Scientist: What surface does this nanobody cover on its target, a Serratia tail fiber assembly protein?

Colleague: A patch of loops, strands and helices in the N-terminal half, mixing aromatic and charged side chains. All structures and binding effects here are model predictions, not experimental findings.

Scientist: The target sequence is: MANEYDDVKQKYFSARFFVETDKNSYVVGMFVACTAIEIEQYESAKLTEVSAKVYESIGENSQYVNGEVVQGEPRIVPLTKESADAVRQSLIELAVQSISVINLKLQAGRNLTSPEKAKLNSVLDYIDELSAIDTSKAPDITLPKIPD

The starting nanobody, our baseline, numbered sequentially along its chain, is: QVQLVESGGGSVQAGGSLRLSCAASGNIRSLRLMGWFRQGPGKEREGVASISTGDGSTYYTDSVKGRFTISQDNAKNTIYLQMNSLKPEDTAMYFCAGVGFYRTGRRFRKPEFYWGRGTQVTVSS

Structure prediction before any mutation:
């Protein structure tokens, strides 16, 4: 029987691991270098190199302090334009998926029931509302919840 | 999912040569490092050689430097291990391994490690 061998040092060959932390030491970026060009890029960006063991231990709300990972309090992260754009796009995709059966009925030329017409219009109004939000005003924006 | 399939193992006299192959299939875009591990009788599994699939840079454990060469054929998604000047101490099950690195925005997910089933190399004195 071959031994299942999980030696963290040997698991990743020559990969090197880097993190970016914010002013409160929360890990906000995780990066892997597999080439010399990537190493130069991450060192030039002044990212912090960490061991594979440290890298594997990082989870949600982890902080990197004095060479160790600790679990921090859930952080409050203000929306940026970039993150608001990403969340908006995700919400649009979920909304479209929620009417996928209705869309199939329309493609097949079938009539929709009154509840189906209401759902379709509700989802389309929601997508219009999302699309109208000026995400450049983040964090002073509100992304509405997907309708039921 | 990634699958790794090794070939090329066998028996050879000391001083001889063998070439191992490892073909990767599946979602191979995530494979950024590939390489070889080995496990000899009564020994723990050890890394032998690796290659970065992006720029071709290679690394070797000290005991095989100058004797083994890792290379890749990106068109076939295959890596090779050319083993020259083989010694009885090189007798082992050789495993192809790959490391998948996935990215979502600025955070990578934890790396995923893939193993082949292994191919036996036996070097007789």
């Amino acid at each position: 029987m071959a031994n299942e061998y999980d030696d963290v040092k040997q698991k990743y060959f020559s990969a090197r691991f880097f993190v970016e932390t914010d002013k409160n030491s929360y890990v906000v970026g995780m990066f892997v270098a597999c080439t010399a060009i990537e190493i130069e890029q991450y060192e030039s960006a002044k990212l912090t190199e960490v061991s594979a063991k440290v890298y594997e231990s990082i989870g949600e709300n982890s902080q990197y302090v004095n060479g160790e990972v600790v679990q921090g309090e859930p952080r409050i992260v203000p929306l940026t334009k970039e993150s608001a754009d990403a969340v908006r796009q995700s919400l649009i995709e979920l909304a479209v998926q929620s009417i996928s059966v209705i869309n199939l009925k329309l493609q097949a030329g079938r009539n929709l029931t009154s509840p189906e017409k209401a759902k379709l219009n509700s989802v389309l109004d929601y997508i219009d509302e999302l699309s109208a939000i000026d995400t450049s005003k983040a964090p002073d924006i509100t992304l509405p919840k997907i309708p039921d | 999912q990634v699958q790794l399939v090794e070939s090329g193992g066998g028996s050879v006299q000391a001083g001889g040569s063998l070439r191992l192959s490892c073909a990767a299939s599946g979602n191979i875009r995530s494979l950024r490092l590939m390489g070889w591990f080995r496990q000899g009788p009564g020994k723990e599994r050890e890394g032998v050689a690796s290659i970065s699939t992006g720029d071709g840079s290679t690394y070797y454990t000290d005991s095989v430097k100058g004797r083994f060469t890792i290379s890749q054929d990106n068109a076939k998604n295959t890596i090779y291990l050319q083993m020259n000047s083989l010694k009885p101490e090189d007798t082992a099950m050789y495993f192809c391994a790959g490391v998948g690195f996935y990215r979502t925005g600025r955070r990578f997910r934890k790396p995923e490690f893939y193993w082949g089933r292994g191919t036996q190399v036996t070097v007789s004195s």

Is L33R, in CDR1, predicted to make it a weaker binder?

Colleague: The baseline can't be placed reliably on the target, so L33 has no known partners. Yes, the prediction is weaker. The variant can't be placed either, so contacts offer no explanation.

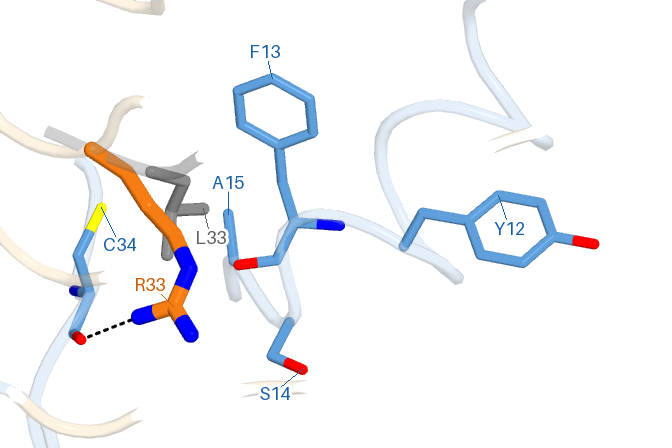
L33R near target Y12, F13 and C34, with the old side chain gray, the new one orange and target residues blue. Only one of the repeated predictions is pictured each time, with dashes for its possible hydrogen bonds; only those that persist from model to model count as bonds in the text.

Scientist: Would D55G in CDR2 with P111G in CDR3 be expected to raise or lower binding?

Colleague: Neither residue has defined contacts. The pair is predicted to lower it, and the binding mode stays unresolved. Glycines may loosen the loops, but the two effects can't be separated.

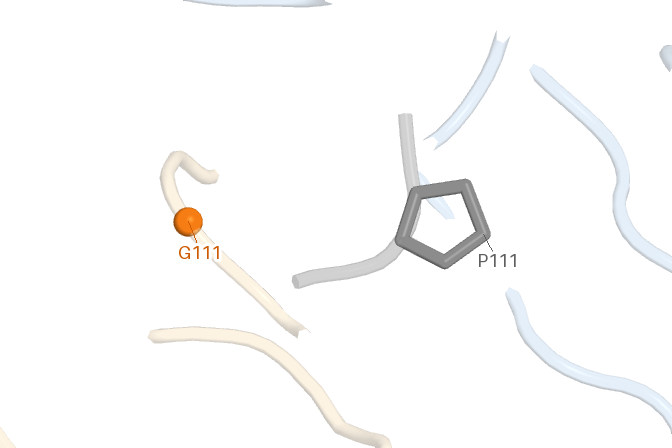
P111G, with no target residue close enough to draw.

Scientist: Is the D55N variant, which removes that aspartate's charge, a stronger binder in the model?

Colleague: No, it's predicted to be weaker. With no dependable geometry before or after, the cause is unclear.

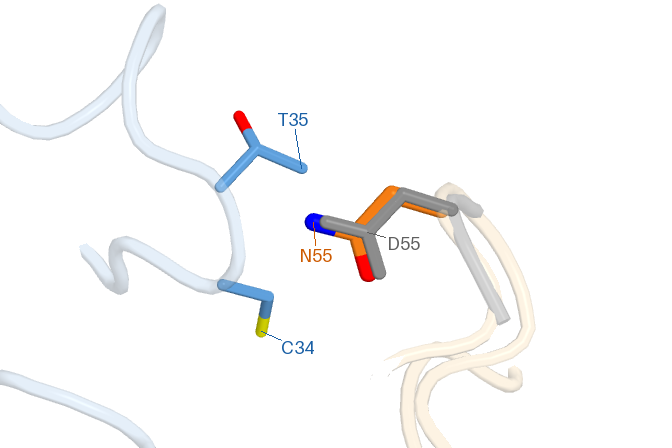
D55N near target C34 and T35.

Scientist: Does R32D in CDR1 with G105T in CDR3 do anything to binding?

Colleague: Both start without known partners. Yes, the pair greatly strengthens predicted binding and becomes the baseline. A defined complex emerges, with binder D32 against target C34 and T105 hydrogen bonding to target M30, backbone to backbone. Reversing a charge or stiffening CDR3 could help, but neither mutation can take the credit alone.

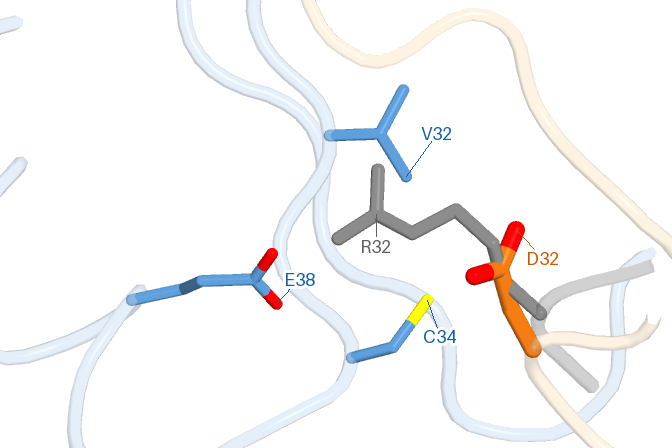
R32D near target V32, C34 and E38.

Scientist: What's the verdict on F108Y with P111Y, both in CDR3?

Colleague: F108 rests on target Y55 and E56 and forms a backbone hydrogen bond with I58, while P111 lies against target Y12. Unfavourable, with much weaker predicted binding. The nanobody shifts: Y108 has no lasting partner, and Y111 packs on target Y5 and bonds to its backbone. Binder F37, S50 and Y59 engage target Y12, but contacts with target S14 and A15 go. Losing the F108 anchor may matter, though either mutation could be responsible.

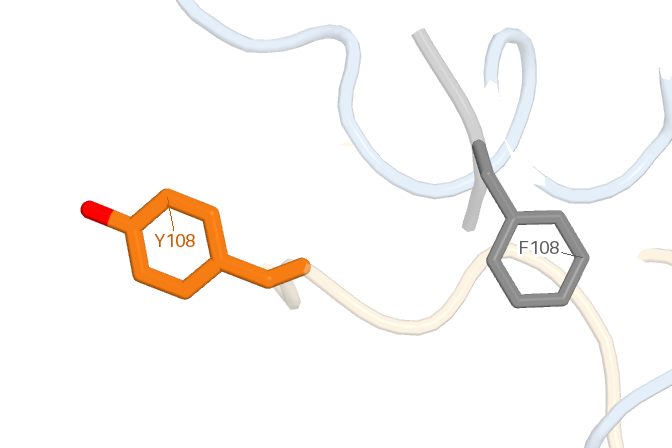
F108Y, with no target residue within drawing range.

Scientist: If we introduced P111I alone, should we expect an improvement?

Colleague: It replaces the ring touching target Y12 with a branched hydrophobe. No, expect a steep decline. The complex becomes uncertain, suggesting that hydrophobicity can't substitute for proline's shape.

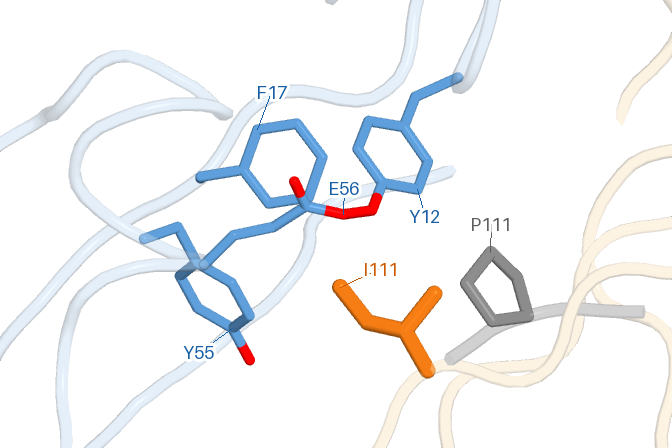
P111I near target Y12, F17, Y55 and E56.

Scientist: Is R103E, in CDR3, predicted to weaken the binder?

Colleague: R103 forms a salt bridge with target E38, touches C34 and pairs its backbone with that of V32. Yes, it's far weaker in the model, with no reliable placement. Glutamate would plausibly turn attraction to E38 into repulsion.

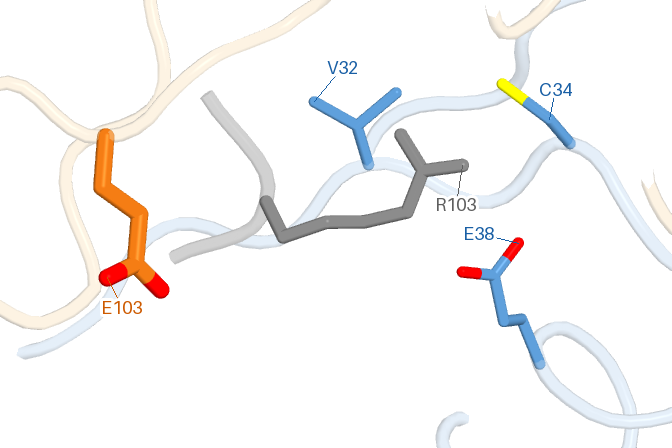
R103E overlaid on the baseline complex, near target V32, C34 and E38.

Scientist: Would R103F be expected to raise or lower binding?

Colleague: It puts an uncharged ring beside those same target residues. It's predicted to lower it sharply, and the docking is again unresolved. Both replacements forfeit the salt bridge, so the positive charge probably matters.

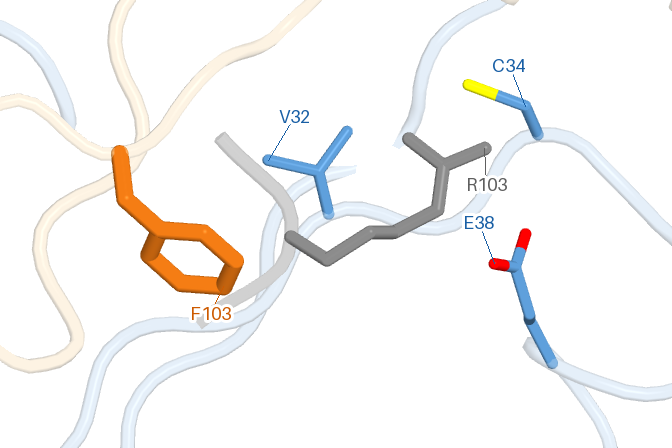
R103F overlaid on the baseline complex, near target V32, C34 and E38.

Scientist: Is a variant with F101L and F113S, both in CDR3, expected to be stronger?

Colleague: F101 nestles among target Y12, A15, F17, V32 and C34, and F113 also touches Y12. No, it's predicted to be much weaker, without a settled arrangement. Two aromatic rings go at once, so this doesn't show which matters.

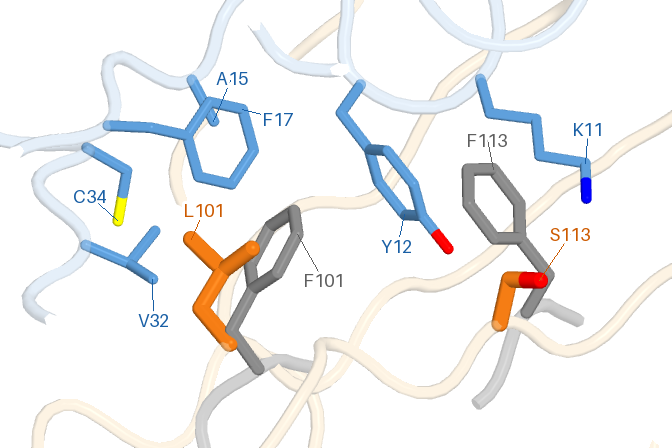
F101L and F113S near target Y12, A15, F17, V32 and C34.

Scientist: Does F101D do anything?

Colleague: It swaps the ring in that largely nonpolar pocket for a short acid. Yes, it severely weakens predicted binding, and no clear complex remains. Aspartate probably leaves the pocket underfilled, and its charge is costly to bury.

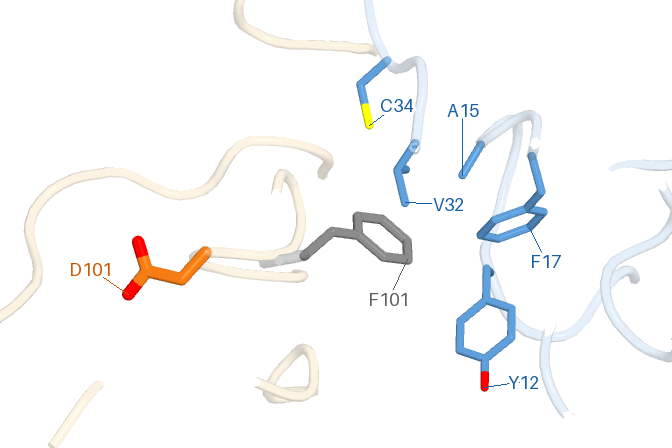
F101D overlaid on the baseline complex, near target A15, F17 and V32.

Scientist: What's the verdict on F101L by itself?

Colleague: The side chain facing that pocket stays hydrophobic, and F113 is kept. Strongly unfavourable in the prediction, with placement uncertain. So this mutation is damaging even without F113S, and the pocket seems to need a large, flat ring.

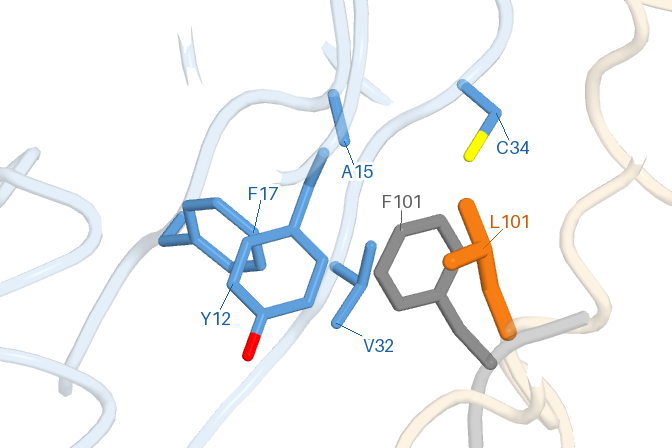
F101L overlaid on the baseline complex, near target A15, F17 and V32.

Scientist: Should we expect P111N to improve things?

Colleague: A polar amide replaces the proline against target Y12. No, expect a large decline, with no trustworthy docking. Every variant lacking this proline fares worse, which fits a role in holding CDR3 in shape.

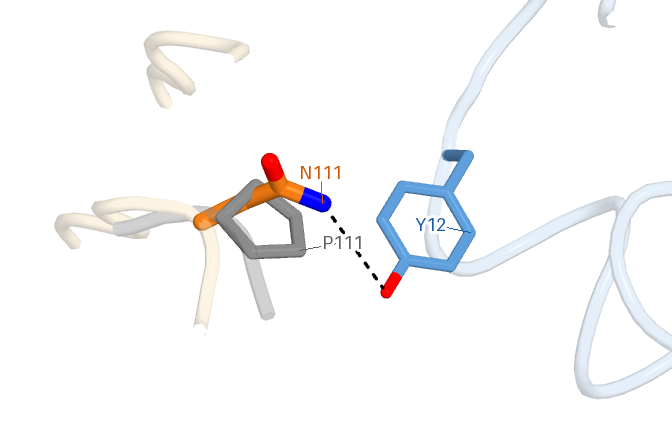
P111N near target Y12.

Scientist: Does S57L, in CDR2, make it weaker in the model?

Colleague: S57 only grazes target C34. No, predicted binding is essentially unchanged, and the baseline keeps serine. Leucine does reach target T35, but that contact is probably too peripheral to matter.

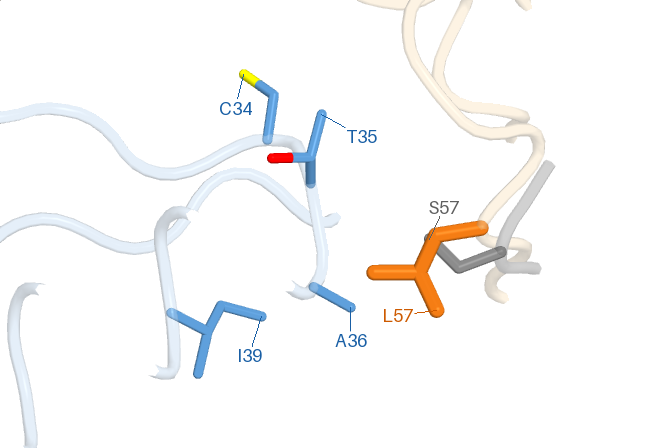
S57L near target C34, T35, A36 and I39.

Scientist: Would T104G, in CDR3, be expected to raise or lower binding?

Colleague: T104 leans on target F31. The mutation is predicted to raise binding greatly, and this becomes the baseline. G104 makes a backbone hydrogen bond with target M30, and binder R106 gains one to the backbone of target V77, while binder S50 loses its bond to target S14. Dropping the branched side chain may let the loop lie closer along the target strand.

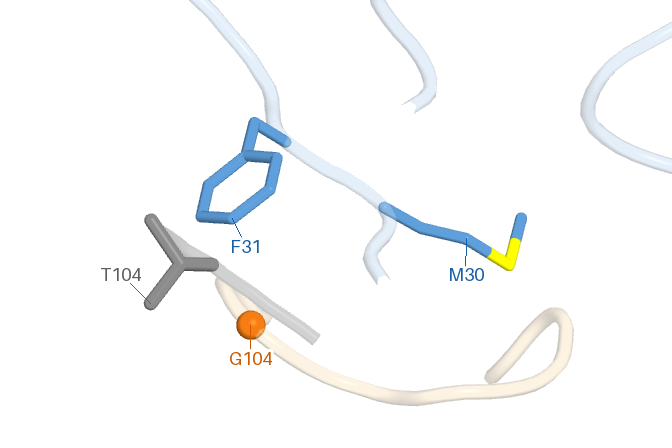
T104G near target M30 and F31.

Scientist: Is a variant combining S50F in CDR2 with F101E predicted to be stronger?

Colleague: S50 touches target F13, and F101 still fills its pocket. No, it's much weaker by prediction and can't be positioned reliably. An acid in that pocket could explain this, as with F101D, so S50F can't be judged separately.

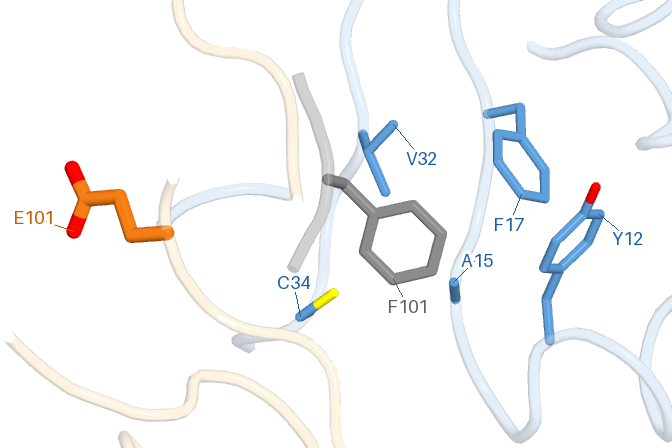
F101E overlaid on the baseline complex, near target A15, F17 and V32.

Scientist: Does L33F do anything to binding?

Colleague: In this baseline, L33 contacts target F13 and C34. Yes, it strengthens predicted binding, and we carry it forward. F33 keeps both partners and adds target S14. The nanobody shifts, so binder G47 and S50 hydrogen bond with target Y12, while binder Y59, F101 and R106 let go of target S14, Y12 and V77, respectively. A broad ring probably suits this mostly nonpolar spot, where a charge like that of L33R would be less at home.

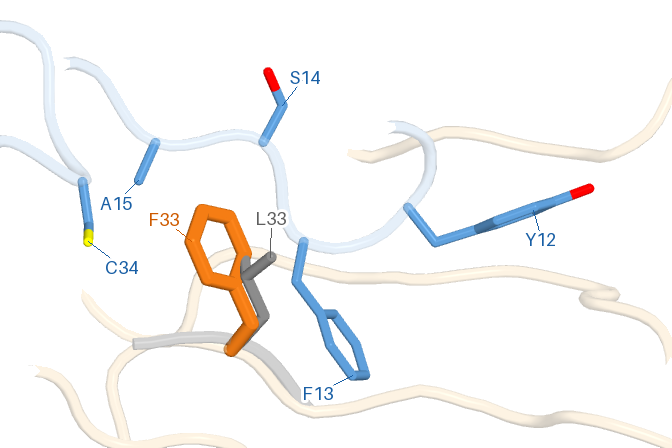
L33F near target Y12, F13, S14, A15 and C34.

Scientist: What's the verdict on G54Y in CDR2 with R109M in CDR3?

Colleague: G54 just brushes target T35, and R109 has no persistent partner. Unfavourable, with weaker predicted binding. Y54 packs against T35, and M109 stays unengaged. Binder S52 and D55 lose hydrogen bonds to the backbones of target C34 and A36, and R103 loses its packing on target V32. Tyrosine may displace CDR2, although R109M could contribute.

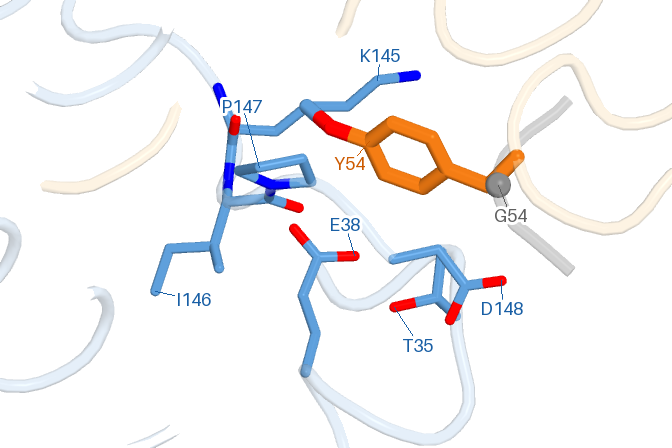
G54Y near target T35, E38 and P147.

Scientist: Which design comes out best overall?

Colleague: The one carrying R32D, L33F, T104G and G105T. It's predicted to bind far better than the start, with a confidently modelled interface: QVQLVESGGGSVQAGGSLRLSCAASGNIRSLDFMGWFRQGPGKEREGVASISTGDGSTYYTDSVKGRFTISQDNAKNTIYLQMNSLKPEDTAMYFCAGVGFYRGTRRFRKPEFYWGRGTQVTVSS

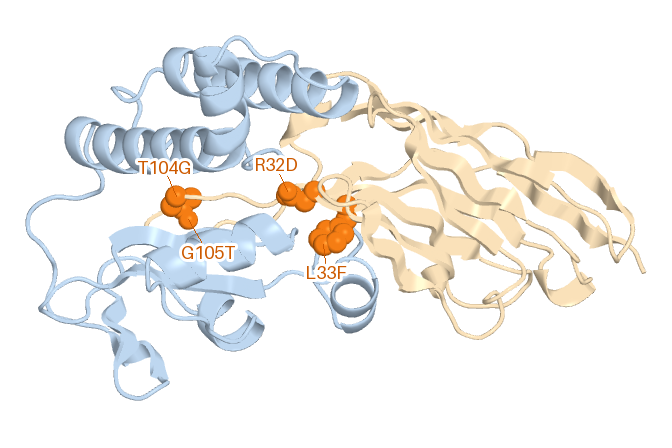
The whole final complex, with the target pale blue, the binder pale orange and side chains that differ from the start as orange spheres.

Scientist: So what does this target want from a binder?

Colleague: The predictions favor aromatic rings on its nonpolar surfaces: binder F101 among target Y5, A15, F17, V32 and C34, and binder F33 against target F13 and C34. They favor a positive charge at binder 103 facing target E38, proline at 111, and glycine at 104, which joins T105 in bonding to the backbone of target M30. D32 is worth keeping alongside T105, since they arrived together.

In the modelled complex, binder F108 also holds target Y55, E56 and I58, and F113 covers the target's N-terminal region. Binder G47, S50, Y59 and T61 gather around target Y12, and S52 and D55 bond to the target backbone at C34 and A36.

The predictions argue against shrinking or charging F101, removing the charge of R103, replacing P111 and, more tentatively, adding bulk at binder 54. Extra contact at the rim, as with S57L, brings no expected gain.